Antibody side chains at a hydrophobic surface of a bacterial putative protease

The surface covered by this antibody Fv lay on a putative protease from bacteria and had two neighboring parts. One was a loop carrying two consecutive tryptophans and a leucine. The other was a face of beta strands, where isoleucine, leucine and tryptophan side chains lay among lysines.

Target sequence: MDKQTEGTVVSVKKQWWLKVNTKMLRMGPLDGTTFPHIAKVKYSVDGTEYSKLVWINAGHPVPKVGDTVHVRYRSDKPKKAKVL

Starting design: VH: QVQLVQSGAEVKKPGASVKVSCKAFGYTDPIYAIHWVRQAPGQGLEWVGWIFMQVPNIRYAQKFQGRVTMTRDTSISTAYMELSRLRSDDTAVYYCARRDLFELSVIDSWGQGTMVTVSS VL: DIQMTQSPSSVSASVGDRVTIACQASQYIDDLVNWYQQRPGKAPQLLIYKASTLYSGVPSRFSGSGSGTDFTLTINSLQPEDFATYYCQQDYSESVTFGGGTKLEIK

Here is the predicted structure of the unmutated complex.
């Protein structure tokens, strides 16, 4: 059975080696290049802390450390989670 | 502490295919890429492509487009590279190499290599 | 693709010598160059990343420098275990490329 909880973004890592040239999106001091990111989300289930890594495609909104996100997990396997 | 162990040497005829495996030990976080790099006898390093283990991202070197397929089985921490329509100039040692995506984001661990010999 | 041109292709040197190996990119790549050592019969090993940062466990006699298109690897006071082939690698694009290699031989 699927359950939901709130998770917190605890780190965000830019993937510098995966540059995507998006010149038409250039609007700032680091313009012309977008990057994928990986966010680490922590969440608790019944007092146990878990974490999940989330892939963020280049050019998509990047969460900030401290942001709250929703996490769906299996009640019998809390490690099996999807960040919504 | 991360160890990459590759499948054994292969001898193939021209026109055949080869599938090399690369199993990762000692790393529990699945967010990494496996690069494939080959080296013909007496020659330099040639990048073949990369595959992410947990997310659906793949990139092939242009030279190998249409001949290479990279897959993975995350349940056994294993990446695969299949090269088809083999030619004698595909004879090389094929390395897998791990790029950690979270700490340094560089290639920092290599497998022992798999010799693939293509001969008539 | 970004081409990486290494020079020299080979060099002979003695234990205790200082050796400099050059790598030139076909376009601006910031400081996104890595250096690898490959001993005979072995897989490559990372020495330096981001042009000048020493990888963990690498002796301090290795150093790297450069930015833009021109990069160098320097080995001070060569040791017997340093006789190997060295490769630069650009990390600027999704399509990885290596330099042609520099074979360092005992004189």
């Amino acid at each position: 059975m699927d359950k939901q909880t709130e998770g917190t973004v605890v780190s965000v890592k830019k993937q510098w080696w995966l540059k995507v040239n998006t010149k038409m999106l250039r609007m700032g001091p680091l313009d012309g290049t977008t990057f994928p990111h990986i966010a680490k989300v922590k969440y608790s289930v019944d007092g146990t802390e878990y974490s999940k890594l989330v892939w963020i495609n280049a050019g998509h909104p990047v969460p900030k450390v401290g942001d709250t996100v929703h996490v769906r997990y299996r009640s019998d396997k809390p490690k099996k989670a999807k960040v919504l | 502490q991360v160890q990459l162990v590759q499948s054994g040497a292969e001898v193939k005829k021209p026109g055949a295919s080869v599938k090399v495996s690369c199993k990762a030990f000692g790393y529990t976080d699945p967010i990494y890429a496996i690069h494939w790099v080959r080296q013909a006898p007496g020659q330099g390093l040639e990048w073949v492509g990369w595959i992410f283990m947990q997310v659906p991202n793949i990139r092939y070197a242009q030279k190998f487009q249409g001949r290479v397929t990279m897959t993975r089985d995350t349940s056994i921490s294993t990446a695969y590279m299949e090269l088809s329509r083999l030619r004698s100039d595909d004879t090389a040692v094929y390395y897998c190499a791990r790029r950690d995506l979270f700490e340094l984001s560089v290639i920092d661990s290599w497998g022992q290599g798999t010799m693939v010999t293509v001969s008539s | 693709d970004i081409q990486m041109t290494q020079s020299p292709s080979s060099v002979s040197a003695s234990v205790g010598d200082r050796v400099t190996i050059a790598c030139q990119a076909s376009q601006y790549i910031d400081d996104l160059v890595n250096w690898y050592q490959q001993r005979p019969g072995k897989a490559p090993q990372l020495l330096i990343y981001k042009a000048s940062t020493l990888y963990s466990g690498v002796p301090s006699r290795f150093s790297g420098s450069g930015s833009g298109t021109d990069f160098t690897l320097t080995i001070n006071s060569l040791q017997p275990e340093d006789f190997a082939t060295y490769y630069c690698q650009q990390d600027y694009s999704e399509s990885v490329t290596f330099g042609g290699g520099t074979k360092l031989e005992i004189k």

All structures and binding effects described here were inferred by computation, and none was observed in an experiment. Antibody residues are marked HC for the heavy chain or LC for the light chain, and are numbered sequentially along each chain.

In the starting model, HC His35, Trp50, Phe52, Arg99 and Leu101 gathered around Trp17 of the target loop, while HC Ile31, Val55 and Phe102 rested on the strands. Each variant was made from the best design so far, called the incumbent, and ranked against it.

Variant 1. It seemed that HC phenylalanine 102 to aspartate, when placed in the incumbent, was inconsequential for predicted binding. The CDR-H3 phenylalanine had lain against target Lys13, Ile38, Lys40 and Leu53. A short carboxylate offers much less nonpolar surface than a ring, but the variant could not be placed reliably on the target, so the tolerance went unexplained. The starting design remained the incumbent.

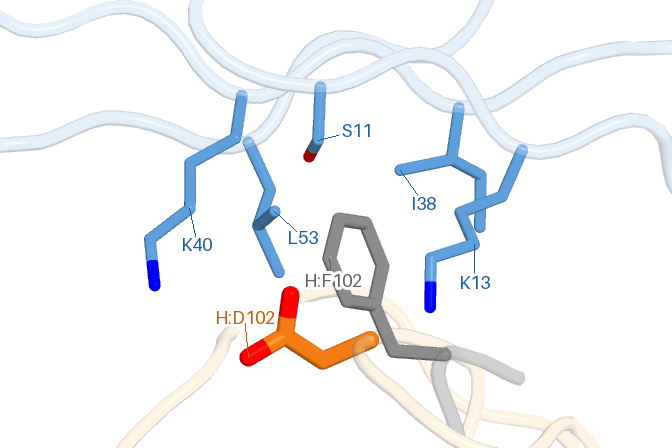
HC phenylalanine 102 to aspartate, with the old side chain in gray, the new one in orange, and target Lys13, Ile38, Lys40 and Leu53 in blue. Dashes in these pictures mark polar contacts in a single prediction; the text counts only contacts that most of the models share.

Variant 2. The combination of HC phenylalanine 52 to tryptophan, HC arginine 99 to tyrosine and LC tyrosine 92 to leucine was worth a look, because it impaired predicted binding. Originally HC Phe52 had touched target Trp17, Leu18 and Trp55, HC Arg99 target Trp17, and LC Tyr92 target Lys19. The new rings may have crowded the loop, but the pose was uncertain and no single mutation could be blamed. None was kept.

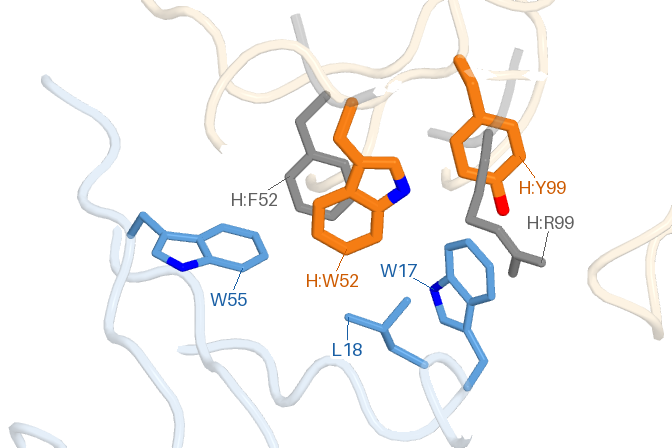
HC phenylalanine 52 to tryptophan and HC arginine 99 to tyrosine, beside target Trp17, Leu18 and Trp55.

Variant 3. The binder was altered by mutating LC glutamate 94 to arginine, and its modelled grip stayed about as it was. Both side chains leaned on target Leu18 from CDR-L3. Since reversing the charge preserved that contact, the position probably used the carbon stem that the two residues share. The incumbent stood.

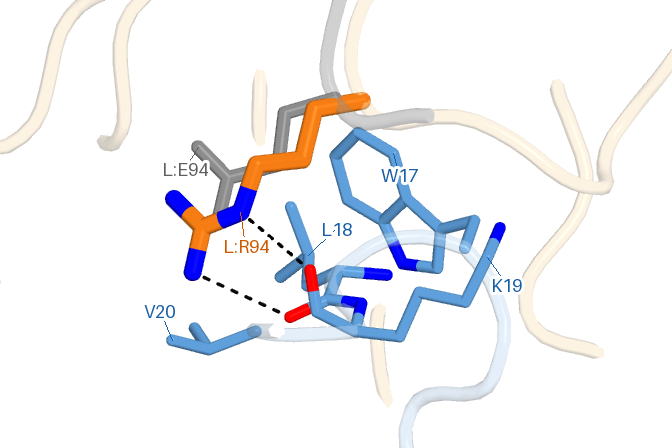
LC glutamate 94 to arginine, near target Trp17, Leu18, Lys19 and Val20.

Variant 4. Placed together in the incumbent, HC aspartate 29 to threonine, HC phenylalanine 52 to valine and HC arginine 99 to serine seemed unfavorable to predicted binding. HC Asp29 had only grazed target Leu53, whereas the other two residues had both met target Trp17. Shortening both may have left that tryptophan poorly covered, although no dependable structure supported the idea. The set was dropped.

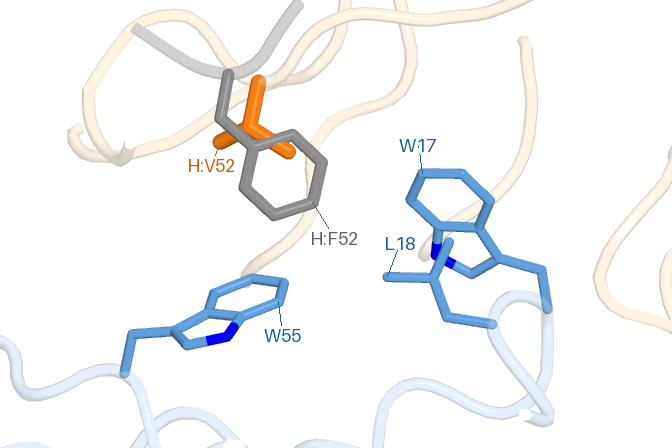
HC phenylalanine 52 to valine, with target Trp17, Leu18 and Trp55.

Variant 5. HC aspartate 29 to tryptophan, HC isoleucine 31 to tyrosine and HC asparagine 57 to tyrosine deserved a look, because together they hardly moved computed binding. HC Trp29 made fuller contact with target Leu53, HC Tyr31 added target Trp55, and HC Tyr57 covered target Leu18 and Trp55. Elsewhere, LC Glu94 gained a hydrogen bond to the backbone of target Lys19, while HC Leu101 lost target Ile38. More aromatic contact thus brought no clear advantage, and the incumbent stayed.

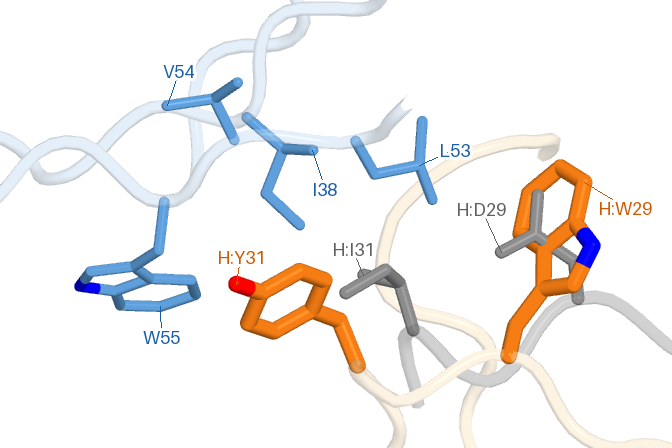
HC isoleucine 31 to tyrosine and HC aspartate 29 to tryptophan, near target Ile38, Leu53, Val54 and Trp55.

Variant 6. Mutating HC phenylalanine 102 to glutamate left the binder's predicted grip much the same. The glutamate only brushed target Lys13 and gave up the ring's packing on target Ile38, Lys40 and Leu53. Together with variant 1, this suggested that the ring contributed less in this background than its contacts implied. The mutation was not retained.

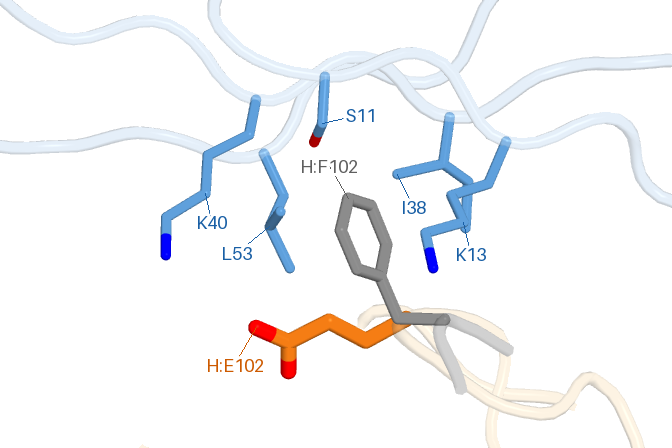
HC phenylalanine 102 to glutamate, with target Lys13, Ile38, Lys40 and Leu53.

Variant 7. LC glutamate 94 to tyrosine, when placed in the incumbent, appeared inconsequential for modelled binding. Where glutamate had met target Leu18, tyrosine spread across target Trp17, Leu18 and Lys19 and hydrogen bonded to the lysine's backbone. However, LC Tyr92 lost its contact with that lysine, so the gain may have been offset. The incumbent was unchanged.

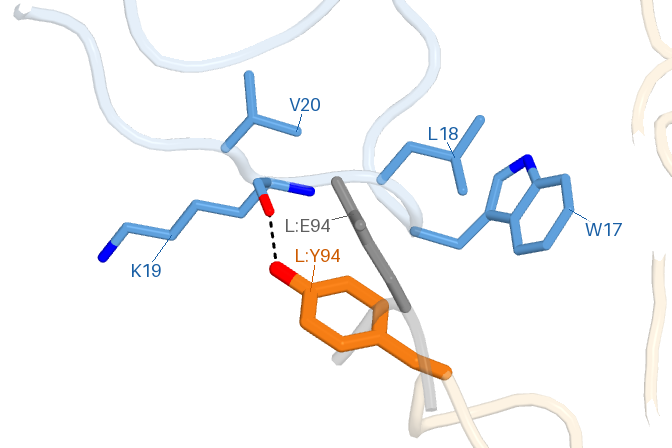
LC glutamate 94 to tyrosine, beside target Trp17, Leu18, Lys19 and Val20.

Variant 8. HC tryptophan 50 to lysine, HC valine 55 to arginine and LC glutamate 94 to tryptophan merited attention, because together they impaired expected binding. HC Trp50 had rested on target Trp17 and Leu18, HC Val55 on target Trp55, and LC Glu94 on target Leu18. Burying charges against hydrophobic side chains costs them their hydration, which made the CDR-H2 mutations plausible causes. The new arrangement was unresolved, however, and the mutations were not separated. All were discarded.

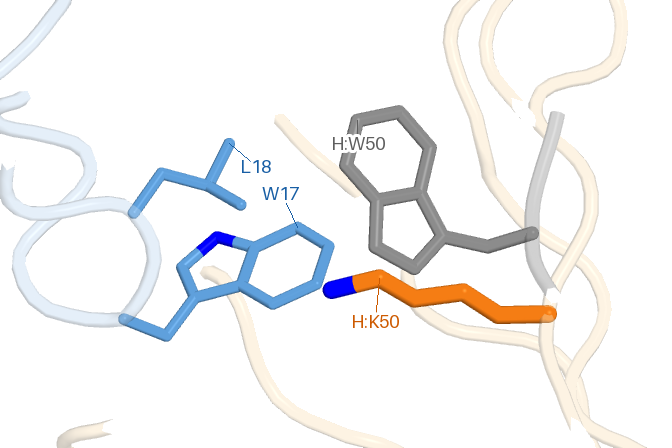
HC tryptophan 50 to lysine, next to target Trp17 and Leu18.

Variant 9. The binder was altered by mutating HC alanine 33 to tyrosine, and its predicted grip was thereby loosened. This CDR-H1 alanine had made no consistent contact with the target, and the tyrosine variant gave no trustworthy pose. Contacts therefore offered no explanation, though a large ring may have lacked room among its neighbors. Alanine stayed.

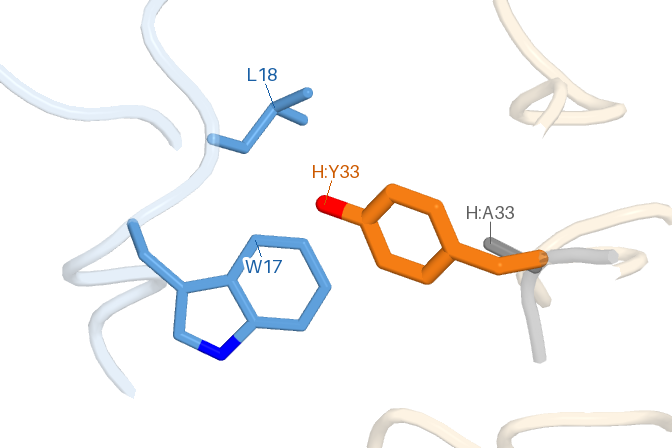
HC alanine 33 to tyrosine, with target Trp17 and Leu18.

Variant 10. It seemed that HC phenylalanine 52 to isoleucine, when placed in the incumbent, was highly favorable to predicted binding. The CDR-H2 phenylalanine had touched target Trp17, Leu18 and Trp55, while isoleucine kept only the last. Meanwhile HC Ile31 reached target Trp55, and LC Glu94 hydrogen bonded to the backbone of target Lys19, a residue that LC Tyr92 no longer packed against. The smaller, branched side chain may have let the surrounding loops seat better. Valine had appeared here in the poorer variant 4, but alongside other mutations, including loss of HC Arg99. The isoleucine variant became the incumbent.

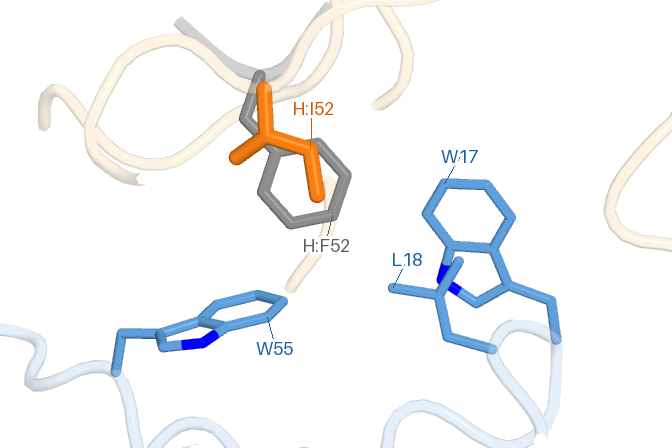
HC phenylalanine 52 to isoleucine, beside target Trp17, Leu18 and Trp55.

Variant 11. LC aspartate 91 to phenylalanine was worth a look, because it improved computed binding. The CDR-L3 aspartate had grazed target Trp17, and the phenylalanine lightly touched both target Trp16 and Trp17, while HC Leu101 lost target Ile38. Such faint contacts did not explain the gain well, but removing a charge from beside two indole rings may have helped. This mutation joined HC Ile52 in the incumbent.

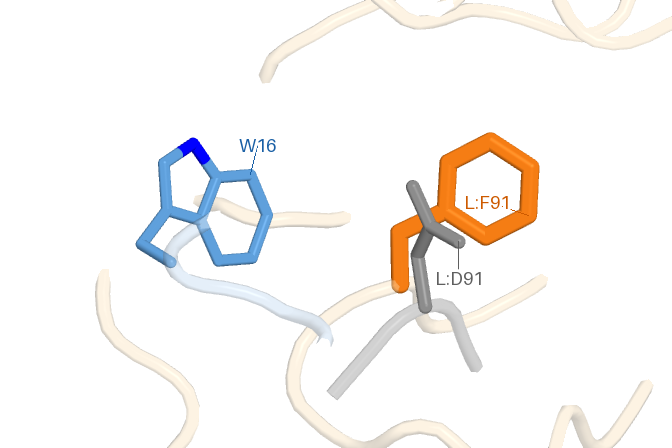
LC aspartate 91 to phenylalanine, near target Trp16.

Variant 12. The binder received HC aspartate 29 to histidine, HC arginine 99 to glycine and LC tyrosine 92 to glutamate, and its modelled grip was greatly loosened. In the incumbent, HC Asp29 had lain against target Leu53 and HC Arg99 against target Trp17, with LC Tyr92 just reaching target Trp16. No reliable pose emerged. Glycine removes the side chain and could have made CDR-H3 more flexible, but the other mutations may have shared the cost. The incumbent stood.

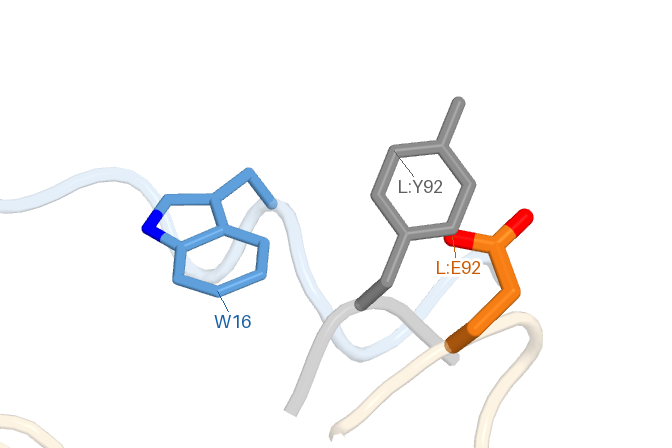
LC tyrosine 92 to glutamate near target Trp16, with the variant superimposed on the earlier design's pose.

Variant 13. Introduced together, HC isoleucine 31 to leucine, HC tryptophan 50 to isoleucine and HC phenylalanine 102 to aspartate appeared unfavorable to predicted binding. HC Leu31 lost target Val54, and HC Ile50 kept target Trp17 but lost Leu18. HC Asp102 formed a salt bridge with target Lys40 while giving up target Ser11, Lys13 and Ile38. Nearby, HC Glu103 gained a backbone hydrogen bond to target Lys13, and HC Leu101 regained target Ile38 but lost its backbone hydrogen bond to target Gln15. The new interactions apparently did not repay the losses, and the set was not kept.

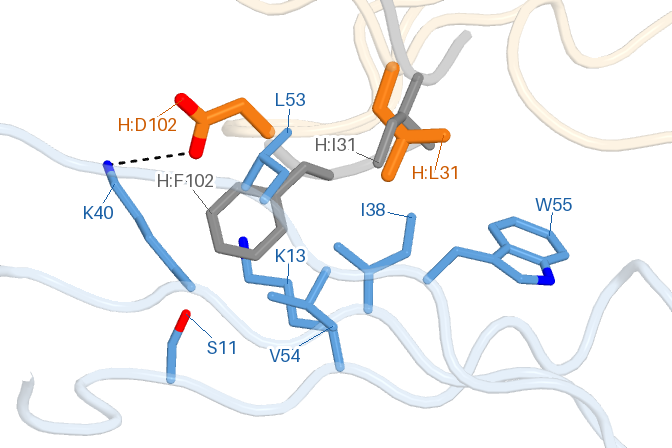
HC phenylalanine 102 to aspartate and HC isoleucine 31 to leucine, with target Lys13, Ile38, Lys40, Leu53, Val54 and Trp55.

Variant 14. LC leucine 32 to tyrosine deserved a look, because it scarcely moved expected binding. Both side chains rested on target Trp16 from CDR-L1, suggesting that an aliphatic or an aromatic surface served about equally well. Leucine was retained.

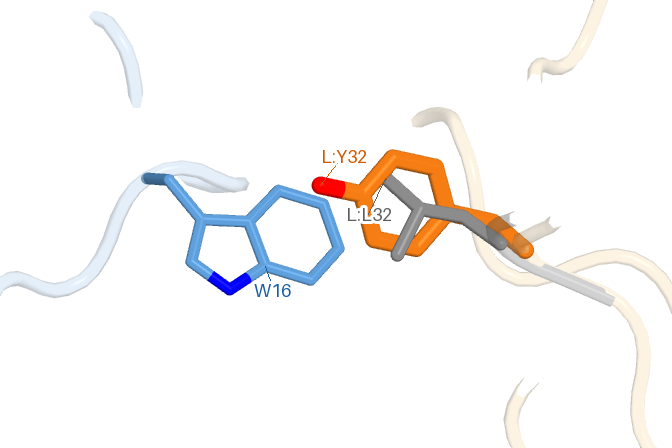
LC leucine 32 to tyrosine, beside target Trp16.

Variant 15. The binder was altered by HC asparagine 57 to methionine, HC serine 105 to asparagine and LC glutamate 94 to alanine. Its predicted grip was thereby tightened. HC Asn57 had only skimmed target Leu18, whereas methionine packed against both target Leu18 and Trp55. HC Asn105 extended a faint contact with target Trp17 to Gln15 and Trp16, and LC Ala94 kept target Trp17 while releasing Leu18. A flexible nonpolar bridge between loop and strand may have helped, as may the removal of a charge, but the contributions were not isolated. All three mutations were carried forward.

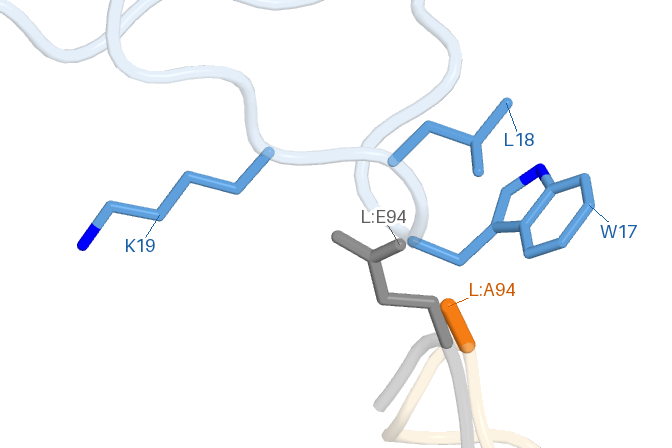
LC glutamate 94 to alanine, near target Trp17, Leu18 and Lys19.

Variant 15 was the best design overall. It carried HC Ile52, Met57 and Asn105 with LC Phe91 and Ala94, ranked far above the start in predicted binding, and had a confidently modelled interface.

Final design: VH: QVQLVQSGAEVKKPGASVKVSCKAFGYTDPIYAIHWVRQAPGQGLEWVGWIIMQVPMIRYAQKFQGRVTMTRDTSISTAYMELSRLRSDDTAVYYCARRDLFELNVIDSWGQGTMVTVSS VL: DIQMTQSPSSVSASVGDRVTIACQASQYIDDLVNWYQQRPGKAPQLLIYKASTLYSGVPSRFSGSGSGTDFTLTINSLQPEDFATYYCQQFYSASVTFGGGTKLEIK

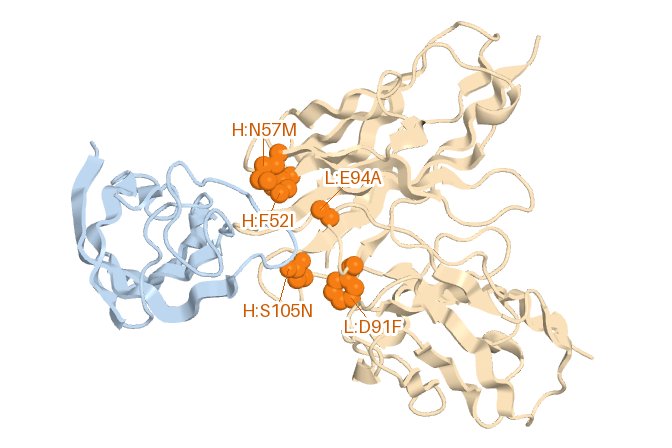
The whole final complex, with the target in pale blue, the binder in pale orange and the side chains that differ from the start as orange spheres.

At the target loop, the predictions favored a largely nonpolar enclosure. Target Trp17 was met by HC Trp50, Arg99 and Leu101 and by LC Ala94, while target Trp16 was met by LC Leu32 and Phe91. Target Trp55 was covered by the medium-sized hydrophobic side chains of HC Ile31, Ile52, Val55 and Met57, the last sharing target Leu18 with HC Trp50. The clearest individual preferences were isoleucine over phenylalanine at HC 52 and phenylalanine over aspartate at LC 91.

Polar contacts completed the modelled site. HC Asp29 formed a salt bridge with target Lys52 and a hydrogen bond to the backbone of target Leu53, while HC Leu101 and Phe102 made backbone hydrogen bonds to target Gln15 and Lys13, respectively. HC 102, LC 32 and LC 94 tolerated the single substitutions tried, so their side chain requirements appeared looser.

The predictions favored keeping alanine over a bulky tyrosine at HC 33. On the less direct evidence of combined mutations, they also favored retaining HC Trp50 and Arg99 and avoiding positive charges at HC 50 and 55. Overall, they favored hydrophobic side chains sized to fit around the target's tryptophans over simply adding bulk or contacts.